# Designing a minibinder for a Hyphomicrobiales acetyltransferase

Target acetyltransferase: MTQTVQHDPSRHRFELAVDGETVFTEYRLTPGVITFLHTLTPPRLRGRGLAAIVVKAALDYARSEKLQVVPACWYVNEYIDTHPEFQDLRVQRAT

Starting binder: SYYYYSDDPEDLIIYAFYQSDKYEHYRRRAKRGGGADAAEAARALRNNLELAELIRKHAKNDRQRELARRLIDAIRKGKSYDEIMDILIELMDA

Predicted complex (target, then binder):
């Protein structure tokens, strides 16, 4: 099985296939913004750091496409909070 | 906070995704005896129910309104995370 994160635009997902199952993060696009809605790690694959691999690839994509990120998915939000190199991607509110 | 409140159903649906994930995360952790985790789960659940009611109130079409009613019912009945996420995905596309 592949160890490379694949981007499936038709299903709005970044995904990684492992042992016949899929770890993925699902998004929706609006002009200039990518909104991450849901990140799934199948139970048998949990604890291996696979969701982080998928989310990193998705955030690298967002940077390369100059998209701002809405982390509606709690996992993606926490990932950004703990990885300073991606914090500039987050859609900003007045503070 | 980087989230904002709105009367626009699309914004409310985005917030509901976040609260649903937060609830599931802290609910799982609270099973291991974390009182602070239980408080976070309870807050996320209350926020999620309020958001579902606001989505219903501000629905822009009959499809959104029907899905919001299903969401409220699912939350009140303690339906699974997968069931809640399925409804939210339909709402996002409605």
């Amino acid at each position: 099985m592949t160890q490379t994160v694949q981007h499936d635009p038709s299903r709005h997902r970044f995904e990684l296939a492992v042992d016949g199952e899929t770890v993925f993060t699902e998004y929706r696009l609006t002009p200039g913004v990518i909104t991450f809605l849901h990140t799934l790690t199948p139970p048998r694959l949990r604890g291996r750091g696979l969701a982080a691999i998928v989310v990193k690839a998705a955030l690298d994509y967002a940077r390369s496409e100059k998209l701002q990120v809405v982390p509606a998915c709690w996992y993606v939000n926490e990932y950004i909070d703990t990885h300073p190199e991606f914090q500039d991607l987050r859609v900003q509110r007045a503070t | 906070s980087y989230y904002y409140y709105s009367d626009d159903p699309e914004d409310l649906i985005i917030y509901a995704f976040y609260q649903s994930d937060k609830y599931e995360h802290y609910r799982r952790r609270a099973k291991r005896g974390g009182g602070a985790d239980a408080a976070e789960a309870a807050r996320a659940l209350r926020n999620n129910l309020e958001l579902a009611e606001l989505i219903r109130k501000h629905a822009k079409n009959d499809r959104q309104r029907e899905l919001a009613r299903r969401l409220i019912d699912a939350i009140r009945k303690g339906k699974s995370y997968d069931e809640i996420m399925d409804i939210l995905i339909e709402l996002m596309d409605a």

All structures and outcomes here are computed predictions about the interface, not measurements.

## Round 1

The binder edits are Y to G at position 2, K to H at 22, Y to H at 26 and R to A at 28. K22 and Y26 rest against target W74, R28 sits near the like-charged target R46, and Y2 has no lasting contact. Would this variant be expected to bind less well than the starting design?

Result: Yes, weaker binding is predicted, and the starting design remains the baseline. The variant cannot be placed reliably. Disturbing the cover around W74 may contribute, but no edit is isolated.

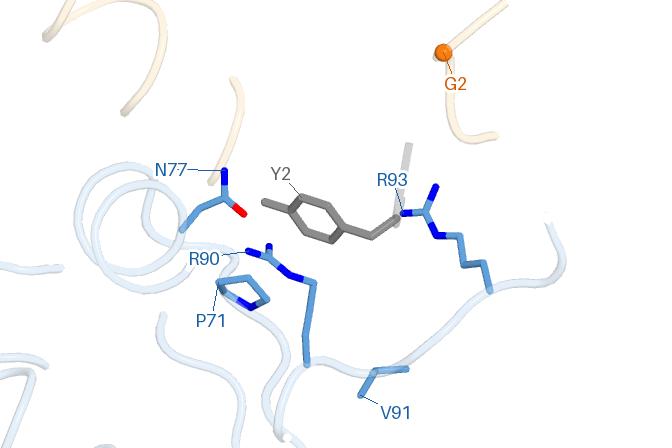
Y to G at position 2, overlaid on the earlier pose near target P71, N77 and R93, with the old side chain gray, the new orange and target residues blue. Throughout, dashed lines are the polar contacts of just the one model drawn; the description keeps to bonds found in a majority of the models.

## Round 2

Binder E53, in helix 2, makes no lasting target contact. What is the predicted outcome of E to R at position 53?

Result: No meaningful shift, so the baseline stays. R53 also finds no partner, which probably makes the charge reversal unimportant.

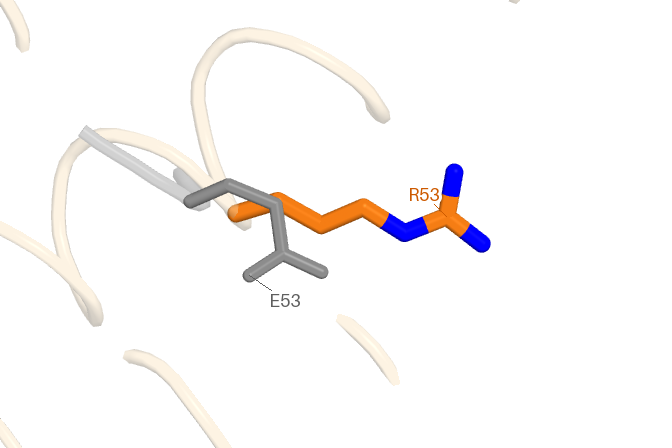
E to R at position 53, with no target residue nearby.

## Round 3

In binder helix 4, M85 lies against target H38, while M92 grazes target R28 and L37. Are M to I at position 85 and M to F at 92 likely to make the binder stickier?

Result: Yes, it is predicted to be stickier, and both edits enter the baseline. I85 keeps the H38 contact, and F92 settles against target R28, T35 and L37. Stiffer hydrophobic side chains may fit this strand surface better, though neither edit is tested alone.

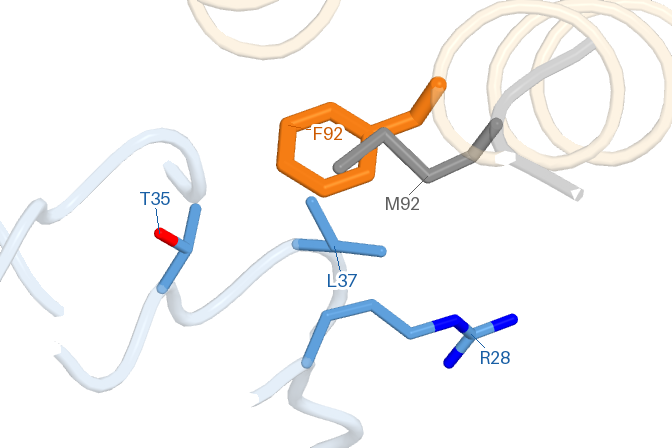
M to F at position 92, beside target R28, T35 and L37.

## Round 4

In the binder's opening loop, Y2 now touches target T95, while Y4 has no lasting contact. Is weaker binding expected from Y to F at position 2 and Y to A at 4?

Result: No, comparable binding is expected, and neither edit is kept. F2 only brushes target N77 and A4 stays free, suggesting that these positions contribute little.

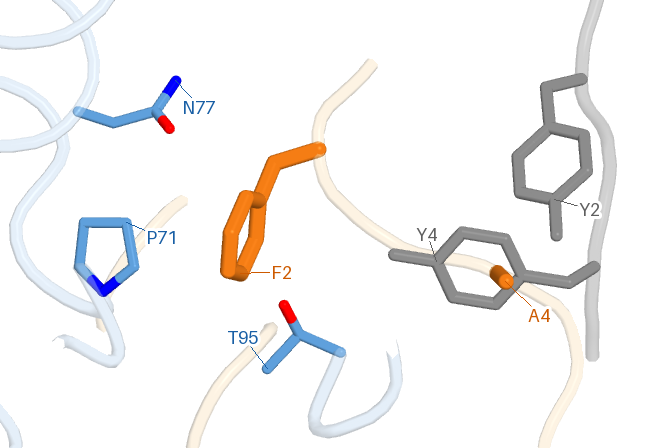
Y to F at position 2 and Y to A at 4, with the old binder overlaid on the new pose near target P71, N77 and T95.

## Round 5

Binder D21, in helix 1, touches target W74 and hydrogen-bonds to its backbone. What is the predicted outcome of D to T at position 21?

Result: A large improvement, which becomes the baseline. T21 keeps the hydrogen bond and nestles against target H38. Binder Y26 regains contact with W74, while Y2 leaves target T95. Threonine probably suits this spot because it hydrogen-bonds without burying a charge and adds a methyl group for packing.

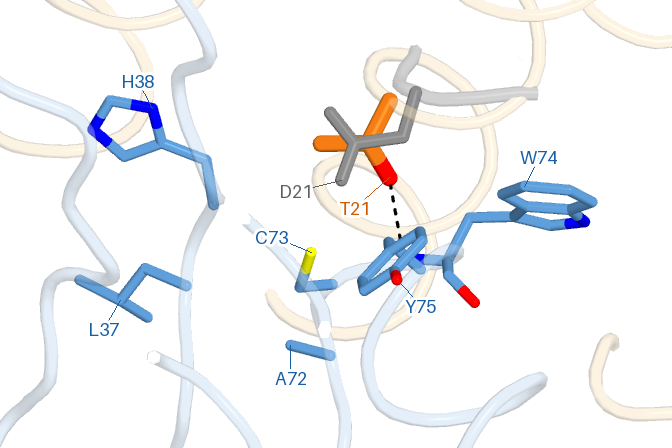
D to T at position 21, among target H38, C73 and W74.

## Round 6

Binder Y26 leans on target W74. Is Y to F at position 26 likely to make the binder stickier?

Result: No, likely unchanged, so Y26 stays. F26 makes the same contact, suggesting that the hydroxyl is dispensable.

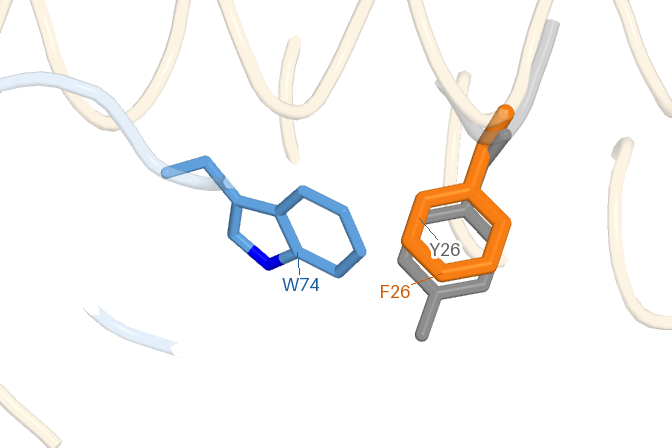
Y to F at position 26, beside target W74.

## Round 7

Binder R28, in helix 1, touches target R46 despite their shared positive charge, and binder E53 has no partner. With R to I at position 28 and E to R at 53, would the variant be expected to bind less well than the baseline?

Result: No, comparable binding is predicted, and the baseline holds. I28 keeps the R46 contact, binder T21 gains target C73, and R53 stays free. The repulsion may cost little because flexible arginines can turn their charges toward water.

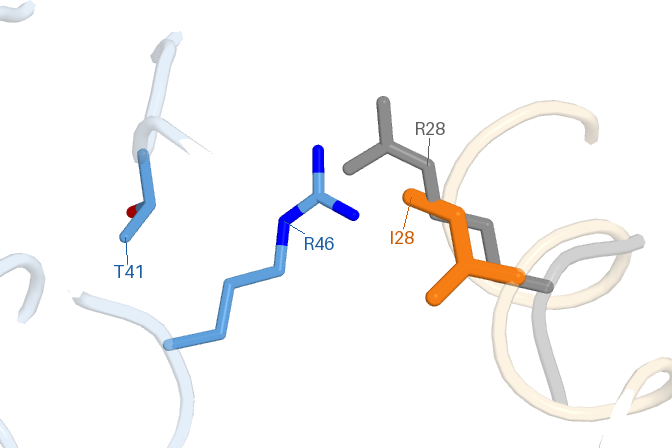
R to I at position 28, near target T41 and R46.

## Round 8

The edits are I to L at position 14, K to R at 22, Y to F at 26 and I to V at 85. Binder I14 touches target V70 and A72, K22 and Y26 touch target W74, and I85 touches target H38. What is the predicted outcome?

Result: A reduction, so the edits are dropped. L14 keeps A72 but loses V70, while the others retain their partners. Leucine's different branching or valine's smaller size may loosen the fit, but neither is isolated.

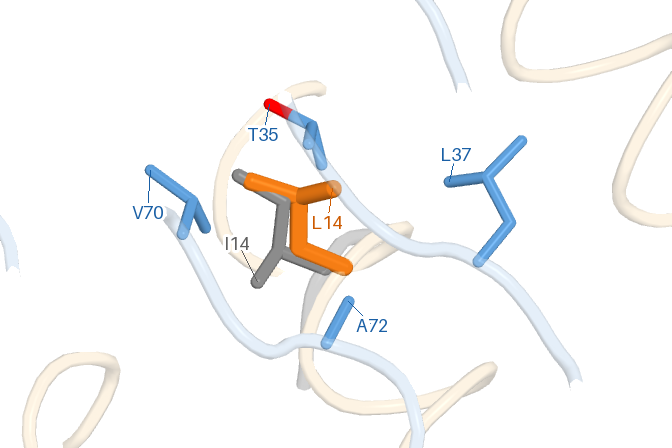
I to L at position 14, near target L37, V70 and A72.

## Round 9

Binder R69, in helix 3, has no lasting target contact. Is R to Q at position 69 likely to make the binder stickier?

Result: No, likely unchanged, and R69 stays. Q69 also misses the target, so this charge seems irrelevant to the interface.

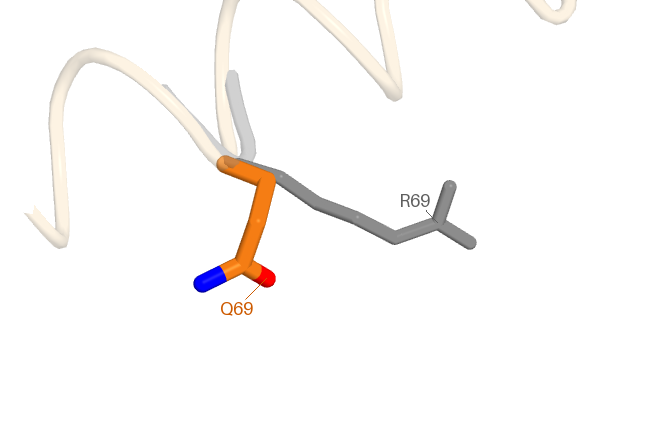
R to Q at position 69, with no target residue nearby.

## Round 10

In binder helix 1, F17 rests against target L37 and A72. Y18 touches target W74 and N77 and forms a backbone-to-backbone hydrogen bond with A72. Is weaker binding expected from F to H at position 17 and Y to P at 18?

Result: Yes, much weaker binding is predicted, and the baseline stands. No trustworthy pose emerges. Proline lacks a backbone NH and distorts helices, while histidine is more polar than phenylalanine, so either could disrupt this patch.

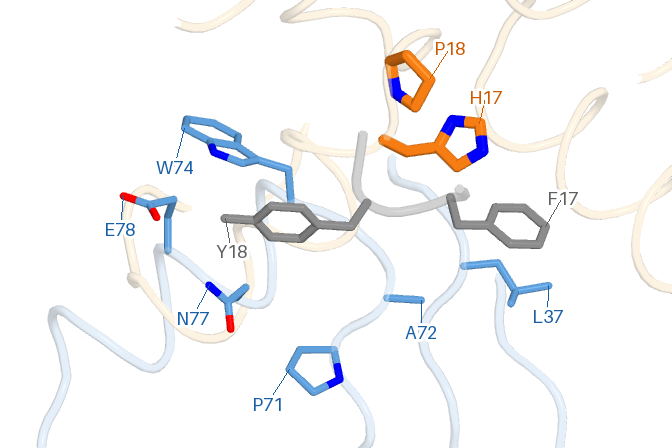
F to H at position 17 and Y to P at 18, overlaid on the earlier pose near target L37, A72, W74 and N77.

## Round 11

Binder R28 still lies against target R46. What is the predicted outcome of R to I at position 28 alone?

Result: No meaningful shift, so R28 stays. I28 touches R46 and binder T21 reaches target C73, but removing the like charge apparently buys little.

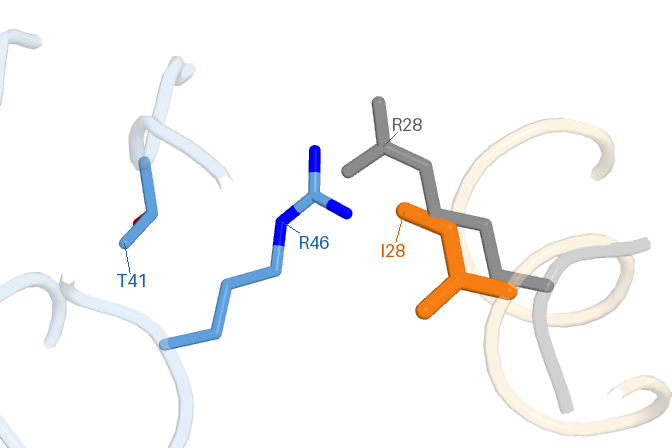
R to I at position 28, beside target T41 and R46.

## Round 12

Binder R28 neighbours target R46, while H58 in helix 2 has no partner. Are R to I at position 28 and H to Y at 58 likely to make the binder stickier?

Result: No, likely unchanged, and neither is kept. The contacts of round 11 recur, and Y58 adds none.

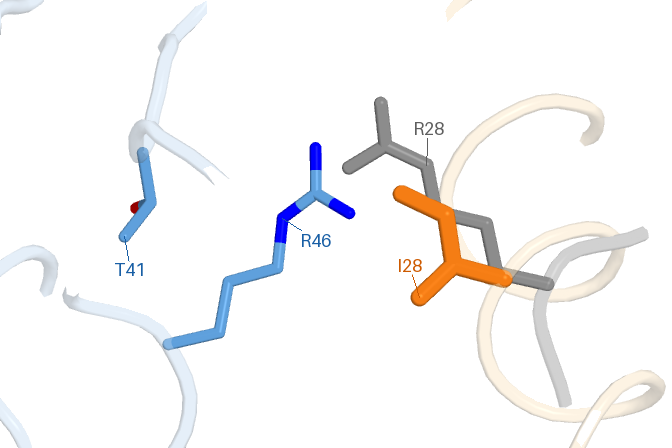
R to I at position 28, with target T41 and R46.

## Round 13

Binder E50, in helix 2, makes no lasting target contact. With E to I at position 50, would the variant be expected to bind less well than the baseline?

Result: No, comparable binding is expected, and E50 stays. I50 presumably has no target surface within reach.

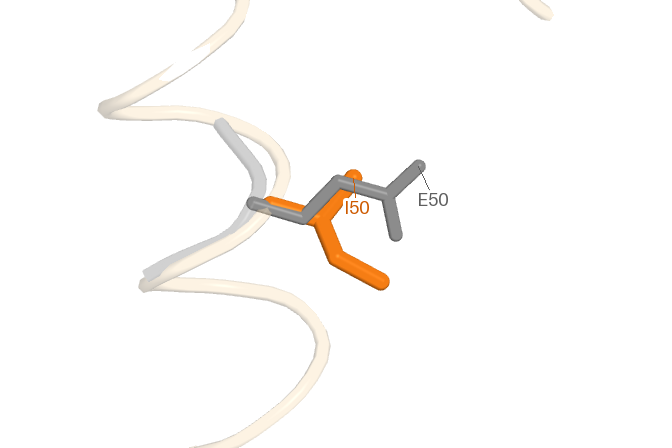
E to I at position 50, with no target residue nearby.

## Round 14

The binder edits are Y to G at position 15, R to I at 28, N to V at 48 and E to I at 50. Of the old residues, only R28 holds a target contact, with R46. What is the predicted outcome?

Result: An improvement, and all four edits join the baseline. I28 touches R46 and the others remain unpartnered, so the contacts do not explain the gain. The edits at 28 and 50 are each neutral alone, which hints at an indirect or combined effect.

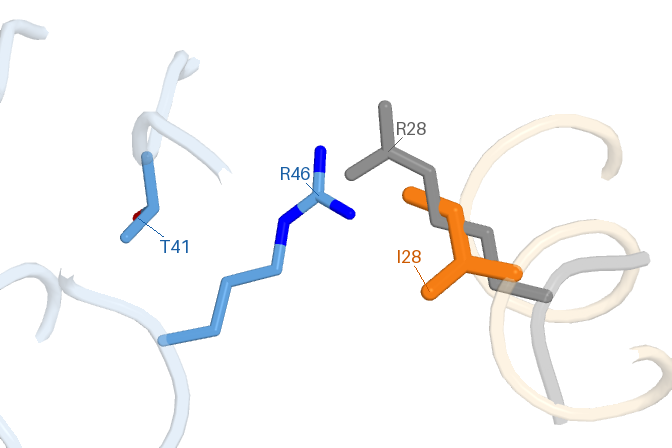
R to I at position 28, next to target T41 and R46.

## Round 15

The edits are I to V at position 14, Y to F at 18, I to Q at 85 and D to Q at 93. Binder I14 touches target V70 and A72, Y18 meets A72, W74 and N77, and I85 touches H38. Binder D93 forms a salt bridge with target R28. Is the binder likely to become stickier?

Result: No, it is predicted to be less sticky, so the baseline holds. V14 and F18 preserve their contacts, but Q85 only skims target L37 and H38, and neutral Q93 loses the salt bridge. These helix 4 losses plausibly explain the decline, though neither is isolated.

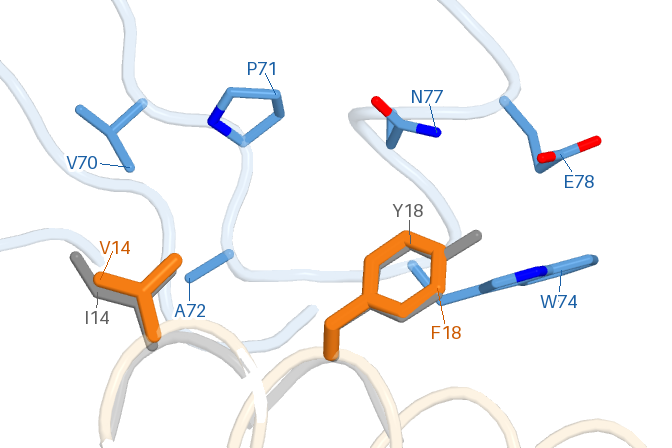
I to V at position 14 and Y to F at 18, near target V70, A72, W74 and N77.

## Round 16

Binder Y4 has no lasting target contact. Is weaker binding expected from Y to D at position 4?

Result: No, comparable binding is predicted, and Y4 stays. D4 finds no partner, and a contact gained between binder Y3 and target R93 seems to add little.

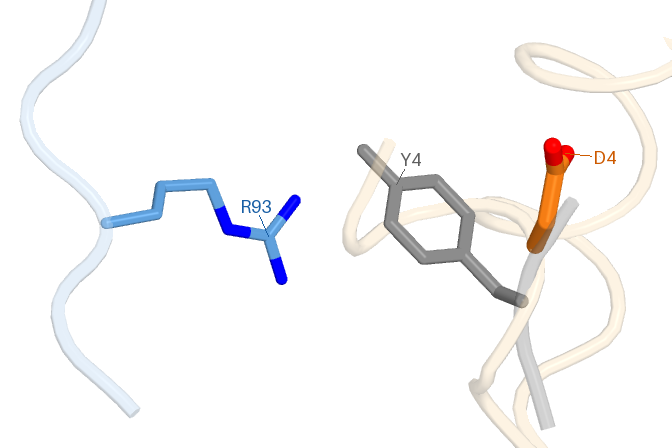
Y to D at position 4, near target R93.

## Round 17

Binder Y2 currently has no target partner. What is the predicted outcome of Y to N at position 2?

Result: No meaningful shift, so Y2 stays. N2 is also free, again suggesting a tolerant loop.

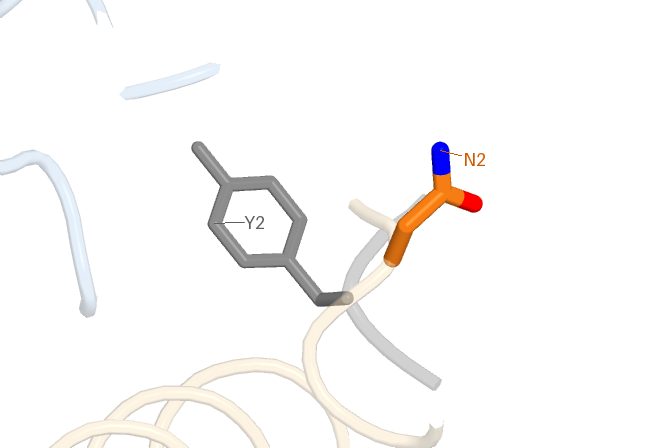
Y to N at position 2, with the old binder overlaid on the new pose and no target residue nearby.

## Round 18

The edits are G to Y at position 15, I to W at 28, I to E at 50 and F to M at 92. Binder I28 touches target R46, F92 covers target R28, T35 and L37, and the other two have no partners. Is the binder likely to become stickier?

Result: No, likely unchanged, and none is kept. W28 touches R46, M92 loses T35, and Y15 and E50 stay free. Binder E24 gains a salt bridge with R46, which may offset the loss, or phenylalanine at 92 may simply be optional.

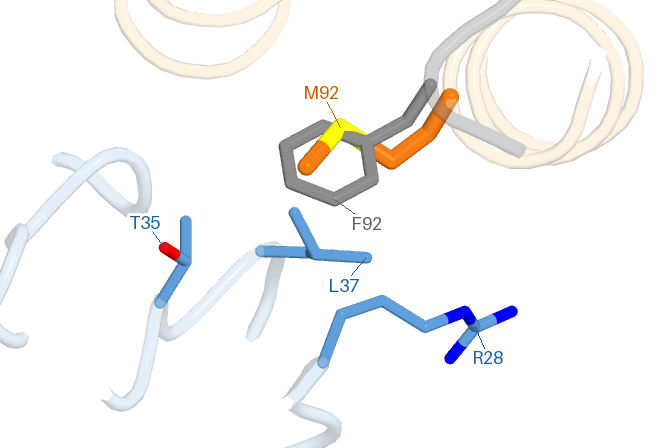
F to M at position 92, beside target R28, T35 and L37.

## Round 19

Binder T21 touches target H38 and C73 and hydrogen-bonds to the W74 backbone, while I28 touches target R46. With T to D at position 21 and I to R at 28, would the variant be expected to bind less well than the baseline?

Result: Yes, much weaker binding is predicted, and the edits are dropped. D21 keeps the hydrogen bond and touches W74 but loses H38 and C73, while R28 restores the like-charge pairing. Rounds 5 and 11 point to position 21 as the likely main cause.

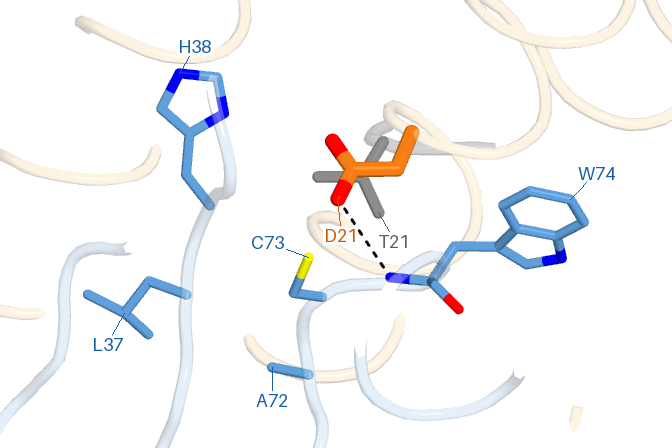
T to D at position 21, among target H38, C73 and W74.

## What this target wants

The best design carries the edits of rounds 3, 5 and 14. It has a confidently modelled interface and is predicted to bind far better than the start.

Final binder: SYYYYSDDPEDLIIGAFYQSTKYEHYRIRAKRGGGADAAEAARALRNVLILAELIRKHAKNDRQRELARRLIDAIRKGKSYDEIIDILIELFDA

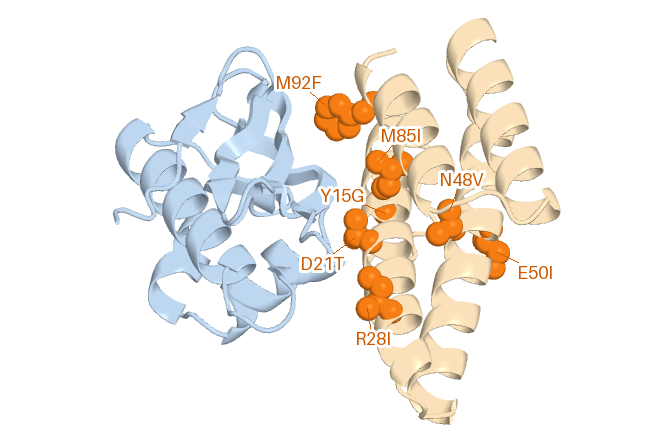
The final complex, with the target pale blue, the binder pale orange and side chains changed from the start as orange spheres.

The predictions favor an interface carried by binder helices 1 and 4. The clearest preference is threonine at position 21, uncharged and able to hydrogen-bond to target W74 while fitting against H38 and C73. Around it, they favor a branched hydrophobic residue at 14 for target V70 and A72, and aromatics at 17 and 18 for L37, A72, W74 and N77. Binder K22 and H25 flank W74.

In helix 4, they favor isoleucine at 85 against target H38 and a sizeable hydrophobic residue at 92 over target R28 and L37. Acidic binder residues D93 and D11 pair with target R28 and R93, respectively. Apart from position 21, these preferences rest on grouped edits or modelled contacts.

The predictions argue against aspartate at 21 and, less specifically, against combinations that put proline at 18, disturb the residues around W74, or place glutamine at 85 and 93. Binder positions 2, 4 and 28 appear tolerant, and single edits away from the interface bring no predicted gain.